# Reading a nanobody's interface with an Acinetobacter hydrolase

The target, an alpha/beta hydrolase from an unclassified Acinetobacter, possibly one domain of a larger protein: MPWIQKNAPAKVDSKKTVLLGSSLGGLSSAYLALENPNQISHVVPLSGSFWWQNAPTDLPNGMSKIIRDKTSQPKQHWFITANSYESSRNNNELSILETSPIVAADLKSKGHDVHYQSYIGGHSYAVWQVALQDALKHFFVHK

The starting nanobody: QVQLQESGGGLVQPGGSLRLSCAASGTGASFNYAGWYRQAPGKERELVASISSEGGTVYAESVEGRFTISRDNVKNTLYLQMNSLKPEDTAMYYCRDYRTRSWGQGTQVTVSS

Structure prediction before any mutation:
């Protein structure tokens, strides 16, 4: 047994880098993950500010443009969340609750492994702590 | 301007099915980025399903496996197939065009024995 294990090809198990953030940090985490797909394998945008940033008139937000323009890239694993009281915006802007599932759908269409989940609550660390625990269990503690 | 009109709601028994439609009219109408939302009395409007321009879909956990969002851009129509309906699905259902940020006026779905 030791001889076989010693001469077997080593399995390189673990370039698992998780990037996470809330609100503007969620937006930044998504952007940085898409710009560094070989370095960042798992992404947790918590209530990401995806409503921020202009987009062409044919797209709902700037993140959708970034995702569309990525034509070939490594598969990443995403846990995207929004909270139930994050449903309002002034004027015609889309809310966090509206834009987060759009970004998730865009990422799915590009072949990413994407989980979207909403939570009851507001824009707060209390909800984000629960969501982060769920994300890490989802990624690393199966099923 | 794009106008949205939902239809297909009604009264149905638990376990039943309904198909909602949302027709878009106006210059350049299409459902490239769209969603269905619902609002029960006294509750916040919540996501039911969304669809992206390349066909990626996302569902609320409470409806995944039972509901299917789809579209026909020749007819400029968004659909929500709702199967295995439960009393908890009772709500006003709205379609949303994310590009124009338009809402429909809603169609009532009531699941009751």

The site centers on a target helix carrying Glu98, Pro101, Ile102, Ala105, Asp106, Lys108 and Ser109. Around it lie a strand bearing Tyr116 and loops at residues 57–60 and 92–94. The nanobody's CDR2 lies along the helix, CDR3 reaches the loops, and CDR1 bridges the helix and the first loop.

Every structure and outcome here is a computational prediction, untested by experiment. Each variant is made from the best design so far, the incumbent, and compared with it. Mutations are always in the nanobody, and numbering runs sequentially along each chain rather than following an antibody scheme.

## CDR1's edge and CDR2's approach to the helix

Asn32Asp puts a negative charge on a CDR1 residue that has no lasting contact with the target. Predicted affinity is essentially unchanged, and the starting design stays. The aspartate also stays clear of the target, so its charge probably has little to act on.

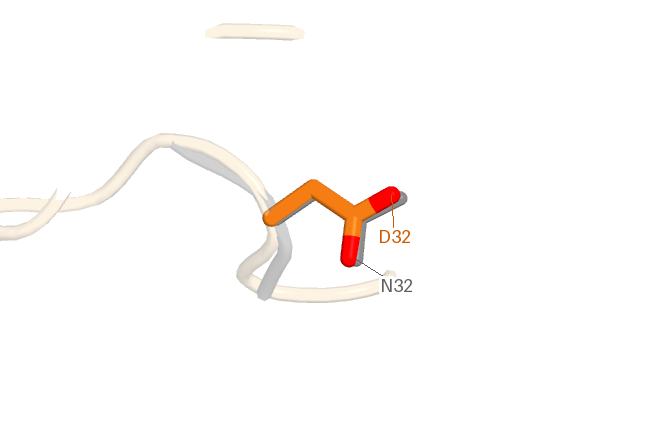
Asn32Asp, with no target residue near enough to draw; close-ups show old side chains in gray, new ones in orange and target residues in blue. Dashes in these pictures mark polar contacts in a single prediction; the discussion ignores those that don't recur across predictions.

Ser52Met lengthens a CDR2 side chain that rests against the target's Ala105 and Asp106. Computed binding goes down sharply, and the mutation is dropped. No reliable pose emerges, so there are no new contacts to read. A plausible explanation is that methionine needs more room than the helix leaves here.

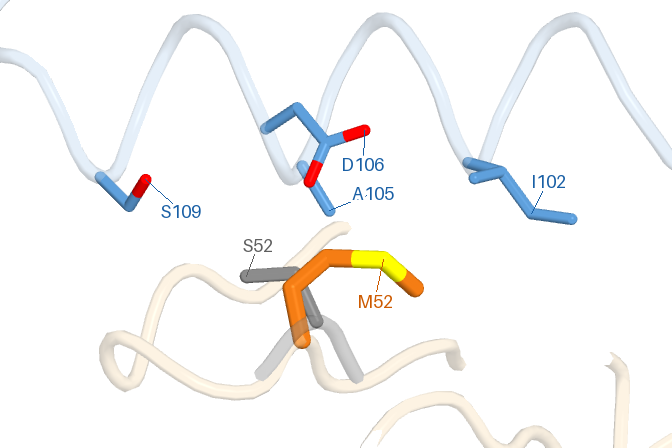
Ser52Met with the target's Ile102, Ala105, Asp106 and Ser109.

Glu54Gly removes a CDR2 side chain that only grazes the target's Ser109 and Lys110. This variant is predicted to bind more tightly and becomes the incumbent. Gly54 still brushes Ser109, while the nanobody's Ser52 gains a hydrogen bond to the backbone of target Ala105. Glycine's flexibility may let the loop settle closer to the helix.

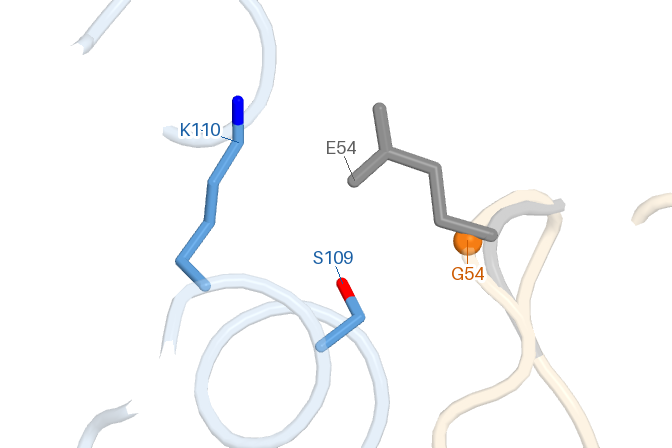
Glu54Gly with the target's Ser109 and Lys110.

Next door, Ser53Phe places an aromatic ring where serine makes no persistent target contact. Computed binding holds about level, so Ser53 stays. The ring merely skims the target's Asp106. The nanobody's Tyr33 leaves Asp106 and touches target Ser64, while Ser52 picks up a hydrogen bond to Asp106. These exchanges may roughly cancel.

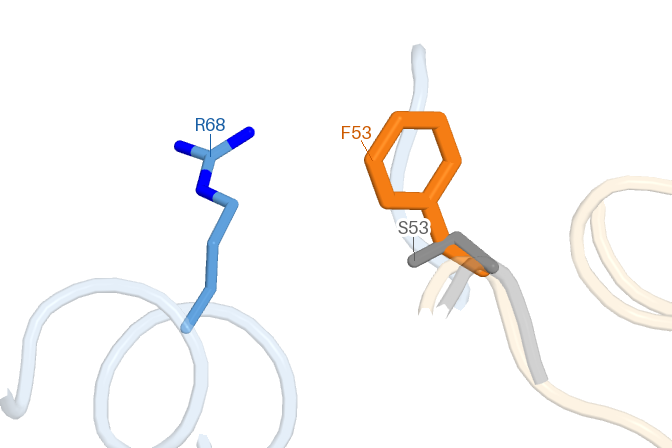
Ser53Phe with the target's Arg68.

Ser52Ala removes the hydroxyl from a residue that now hydrogen bonds to the backbone of target Ala105 and sits against Ala105 and Asp106. Predicted affinity is higher, and Ala52 joins Gly54 in the incumbent. Alanine keeps the packing without the hydrogen bond, and the backbone of nanobody Gly56 gains a bond to target Ser109. Together with the methionine result, this suggests that a compact fit matters more here than a polar group.

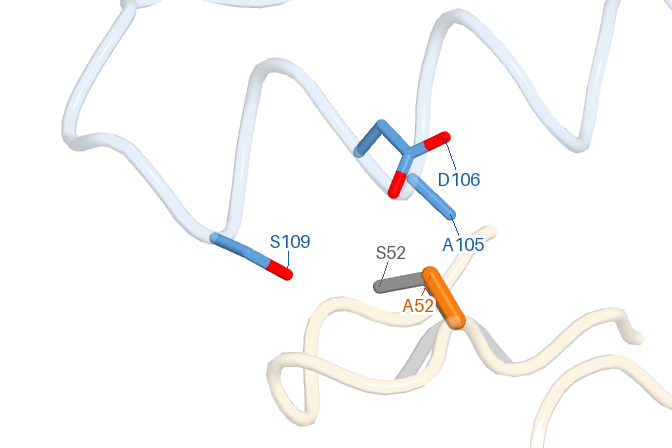
Ser52Ala with the target's Ala105, Asp106 and Ser109.

## CDR2 along the helix, and CDR3 at the loops

Gly55Leu and Val58Ile enlarge two CDR2 residues together. Gly55 lightly touches the target's Ser109, while Val58 nestles among Pro101, Ala104, Ala105, Lys108 and Tyr116. The pair is predicted to bind much more weakly and is discarded.

Leu55 still only skims Ser109, and Ile58 loses Pro101 and Lys108. In CDR3, Arg96 gives up its salt bridge to target Glu98 and Arg101 its bond to target Asn92, as new bonds form to the target backbone at Asn91 and Glu93. Extra bulk may disturb how the nanobody sits, though neither mutation can be blamed alone.

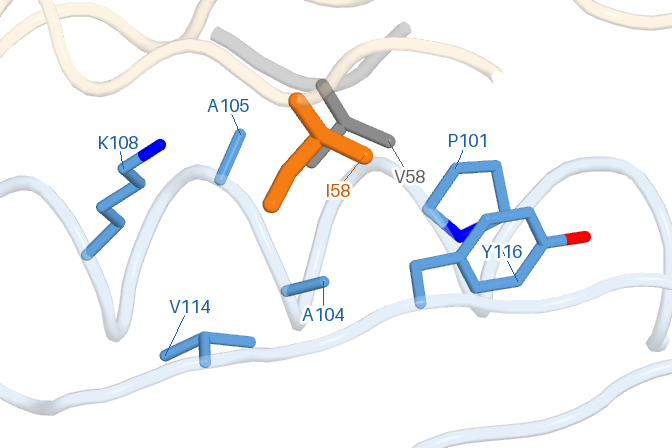
Val58Ile with the target's Pro101, Ala104, Ala105, Lys108, Val114 and Tyr116.

Ala52Asn and Gly56Asn add amides where alanine meets the target's Ala105 and Asp106 and the glycine backbone bonds to Ser109. Predicted affinity is far lower, leaving the incumbent in place. Asn52 hydrogen bonds to Asp106, Ser109 and the Ala105 backbone, and Asn56 also bonds to Ser109, but the nanobody's Tyr33 loses its hold on Asp106. New hydrogen bonds need not pay: polar groups must shed water to form them, and these may also crowd the helix.

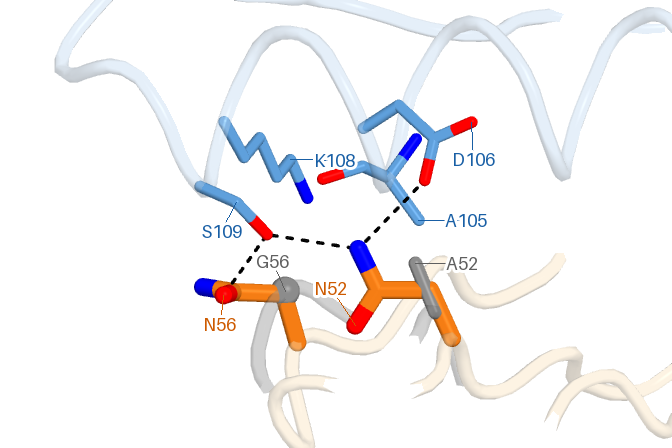
Ala52Asn and Gly56Asn with the target's Ala105, Asp106, Lys108 and Ser109.

Val58Gln makes the valine beside the target's Pro101, Ala105 and Tyr116 polar. It comes with Arg101Lys in CDR3, where arginine bonds to the backbone of target Asn92 and lies against Glu93 and Leu94. The combination is expected to hurt and is not kept. Lysine preserves the arginine's contacts, while Gln58 bonds to target Lys108 but loses Ala105. A polar group on a largely nonpolar patch is the likelier cost, although the two changes are not separated.

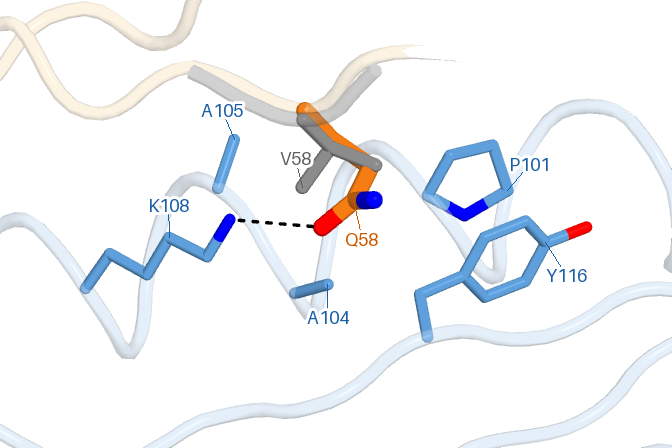
Val58Gln with the target's Pro101, Ala104, Ala105, Lys108 and Tyr116.

Gly56Arg adds a long, positive side chain to the residue whose backbone bonds to target Ser109. Computed binding falls steeply, and glycine stays. The complex has no dependable pose, so any reason is tentative. Fitting the earlier asparagine variant, this position may lack room for a side chain or need a backbone shape that favors glycine.

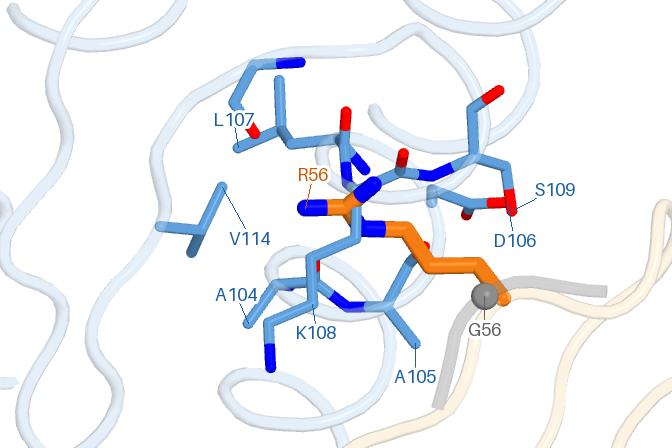
Gly56Arg, overlaid on the incumbent's pose, with target residues including Ala105, Asp106, Lys108 and Ser109.

## CDR1 between the helix and the Leu59 loop

Phe31Leu and Ala34Gly trim two CDR1 residues, neither in sustained contact with the target. Together they are expected to help, and both enter the incumbent. The new residues also stay off the target. Elsewhere, the backbone of nanobody Gly55 gains a hydrogen bond to target Ser109, and framework Glu44 loses contact with target Tyr85. The effect looks indirect, perhaps through loop positioning, and cannot be assigned to either mutation.

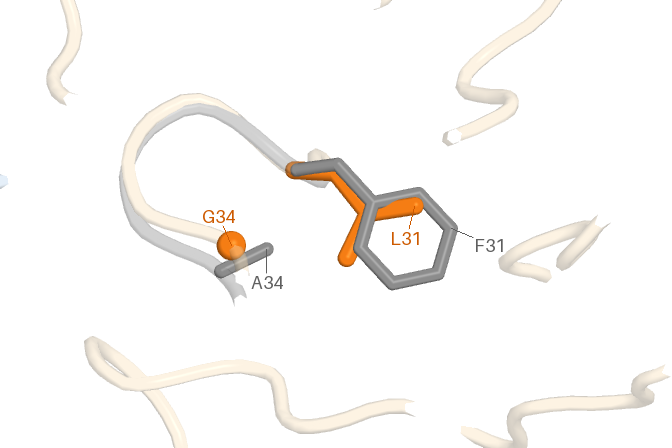
Phe31Leu and Ala34Gly, with no target residue close enough to be shown.

Tyr33Gln replaces a ring that lies against the target's Leu59, Pro60, Ile102 and Asp106 and hydrogen bonds to Asp106. The variant is predicted to bind more weakly, so tyrosine remains. Gln33 trades all of this for a bond to the backbone of target Asp58. CDR3 also rearranges toward target Asn91, losing its links from Arg96 to Glu98, Tyr98 to Leu94 and Arg101 to Asn92. Glutamine probably cannot span loop and helix as tyrosine does.

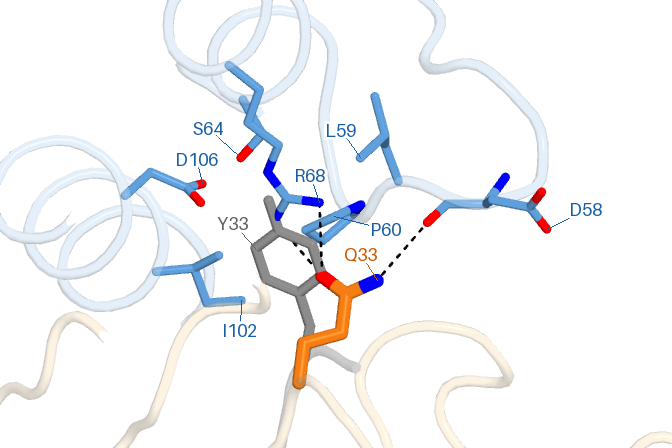
Tyr33Gln with target residues including Asp58, Leu59, Pro60, Ile102 and Asp106.

Tyr33Phe keeps that ring but removes the hydroxyl that bonds to target Asp106. Alongside it, Val58Pro alters the residue touching the target's Pro101, Ala104, Ala105 and Tyr116. Predicted affinity is much lower, and both are set aside. The pose shifts: Phe33 retains only Leu59 and Pro60, Pro58 only Pro101, and Ala52 slides from Ala105 and Asp106 to Ile102. Framework Tyr37 gains a bond to target Glu98, apparently too little to offset the loosened grip on the helix.

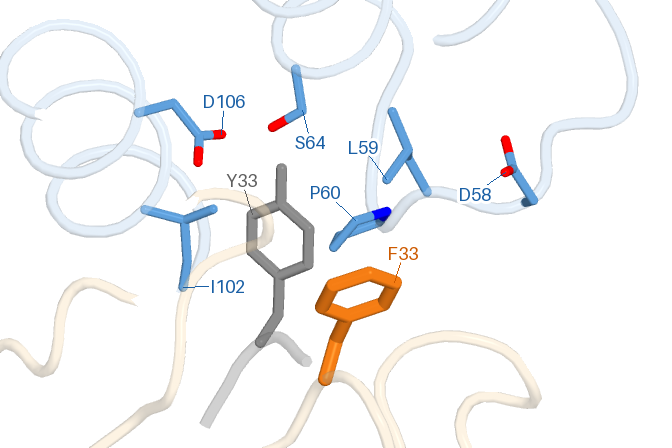
Tyr33Phe with the target's Asp58, Leu59, Pro60, Ser64, Ile102 and Asp106.

## Around Pro101, Ser109 and Asp106

Ser50Ala changes a CDR2 residue in glancing contact with the target's Pro101. Computed binding scarcely moves, and the incumbent stands. Alanine has no regular target contact, suggesting that the serine contributes little.

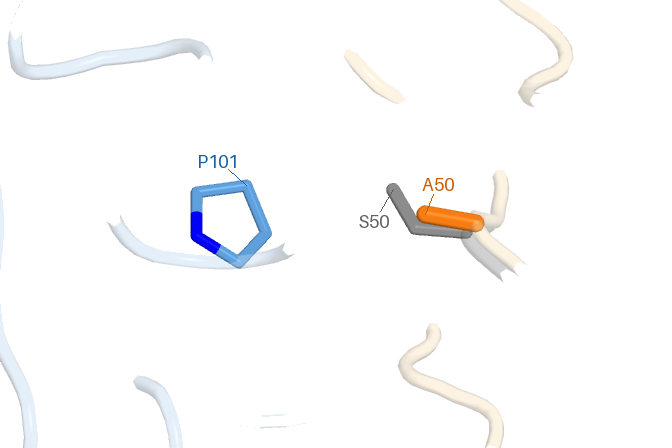
Ser50Ala with the target's Pro101.

Gly56Asp adds an acid where the backbone bonds to target Ser109, while Tyr98Leu shrinks a CDR3 residue resting on the target's Leu94 and Ile102. These mutations are expected to hurt badly and are left behind. Asp56 touches Lys108 and bonds to the Ser109 backbone, but nanobody Gly55 loses its bond to Ser109, and Leu98 no longer reaches Leu94. Either change could be responsible, although position 56 again appears to prefer glycine.

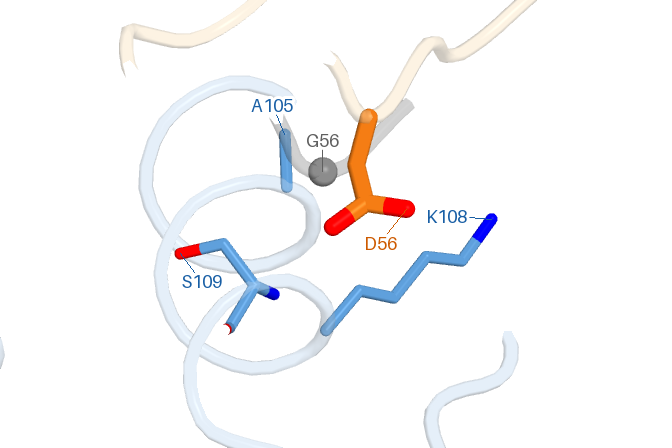
Gly56Asp with the target's Ala105, Lys108 and Ser109.

Tyr33Glu swaps the ring linking the target's Leu59, Pro60, Ile102 and Asp106 for an acid, and Gly55Leu replaces a glycine whose backbone now bonds to target Ser109. Computed binding goes down, and neither is adopted. Glu33 forms a salt bridge with target Arg68 but sits near the like-charged Asp106, keeping only Pro60 of its old partners. Gly54 bonds to Ser109 in place of Leu55, and CDR3 loses its links to the target's Glu98, Leu94 and Asn92. Lost packing and charge repulsion plausibly outweigh the new salt bridge.

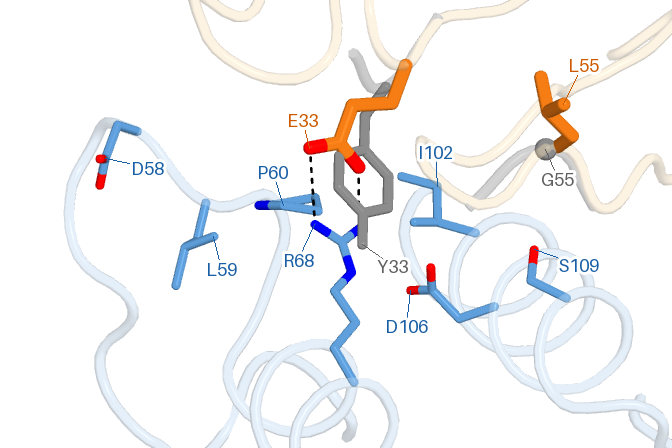
Tyr33Glu and Gly55Leu with target residues including Pro60, Arg68, Asp106 and Ser109.

Tyr33Phe on its own removes just the hydroxyl that bonds to target Asp106. It is predicted to bind far more weakly, and Tyr33 stays. The ring lies against the target's Asp58, Leu59 and Pro60 but loses Ile102 and Asp106, while nanobody Tyr98 loses Leu94. The hydroxyl probably holds the ring toward the helix. The contacts do not explain why phenylalanine costs more than glutamine.

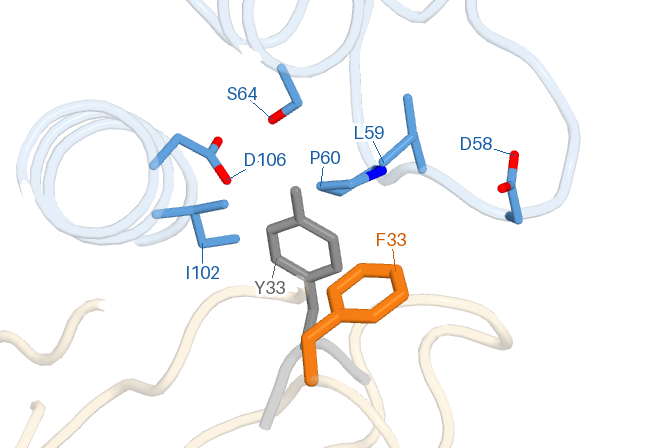
Tyr33Phe alone, with the target's Asp58, Leu59, Pro60, Ser64, Ile102 and Asp106.

## The whole interface

The best design carries Phe31Leu, Ala34Gly, Ser52Ala and Glu54Gly. Its predicted affinity is far higher than the starting nanobody's, and its interface is modelled with confidence.

Its sequence: QVQLQESGGGLVQPGGSLRLSCAASGTGASLNYGGWYRQAPGKERELVASIASGGGTVYAESVEGRFTISRDNVKNTLYLQMNSLKPEDTAMYYCRDYRTRSWGQGTQVTVSS

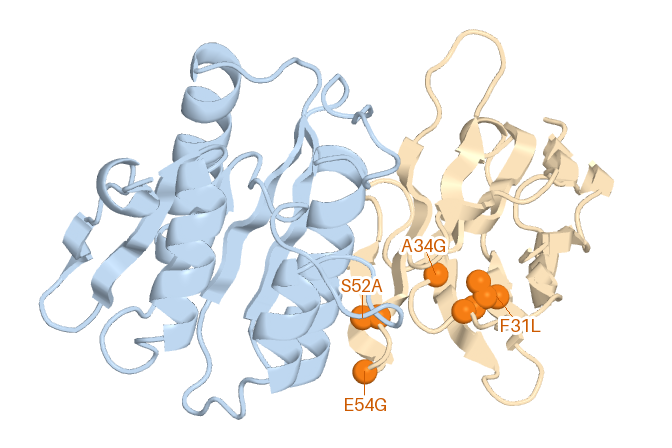
The final complex, with the target in pale blue, the nanobody in pale orange and side chains that differ from the start as orange spheres.

The predictions favor tyrosine at nanobody position 33, its ring against the target's Leu59, Pro60 and Ile102 and its hydroxyl bonded to Asp106. They also favor a compact CDR2: alanine at 52, glycine at 54, and glycines at 55 and 56 offering their backbones to target Ser109. Valine at 58 suits the nonpolar patch around the target's Pro101, Ala105 and Tyr116, though the evidence at 55 and 58 comes only from paired mutations.

In CDR3, the favored design keeps Arg96 paired with target Glu98, Tyr98 against Leu94 and Ile102, and Arg101 bonded to the Asn92 backbone, none of them tested alone. The predictions argue against bulk at 52, side chains at 56, and trading Tyr33's fit for new polar contacts.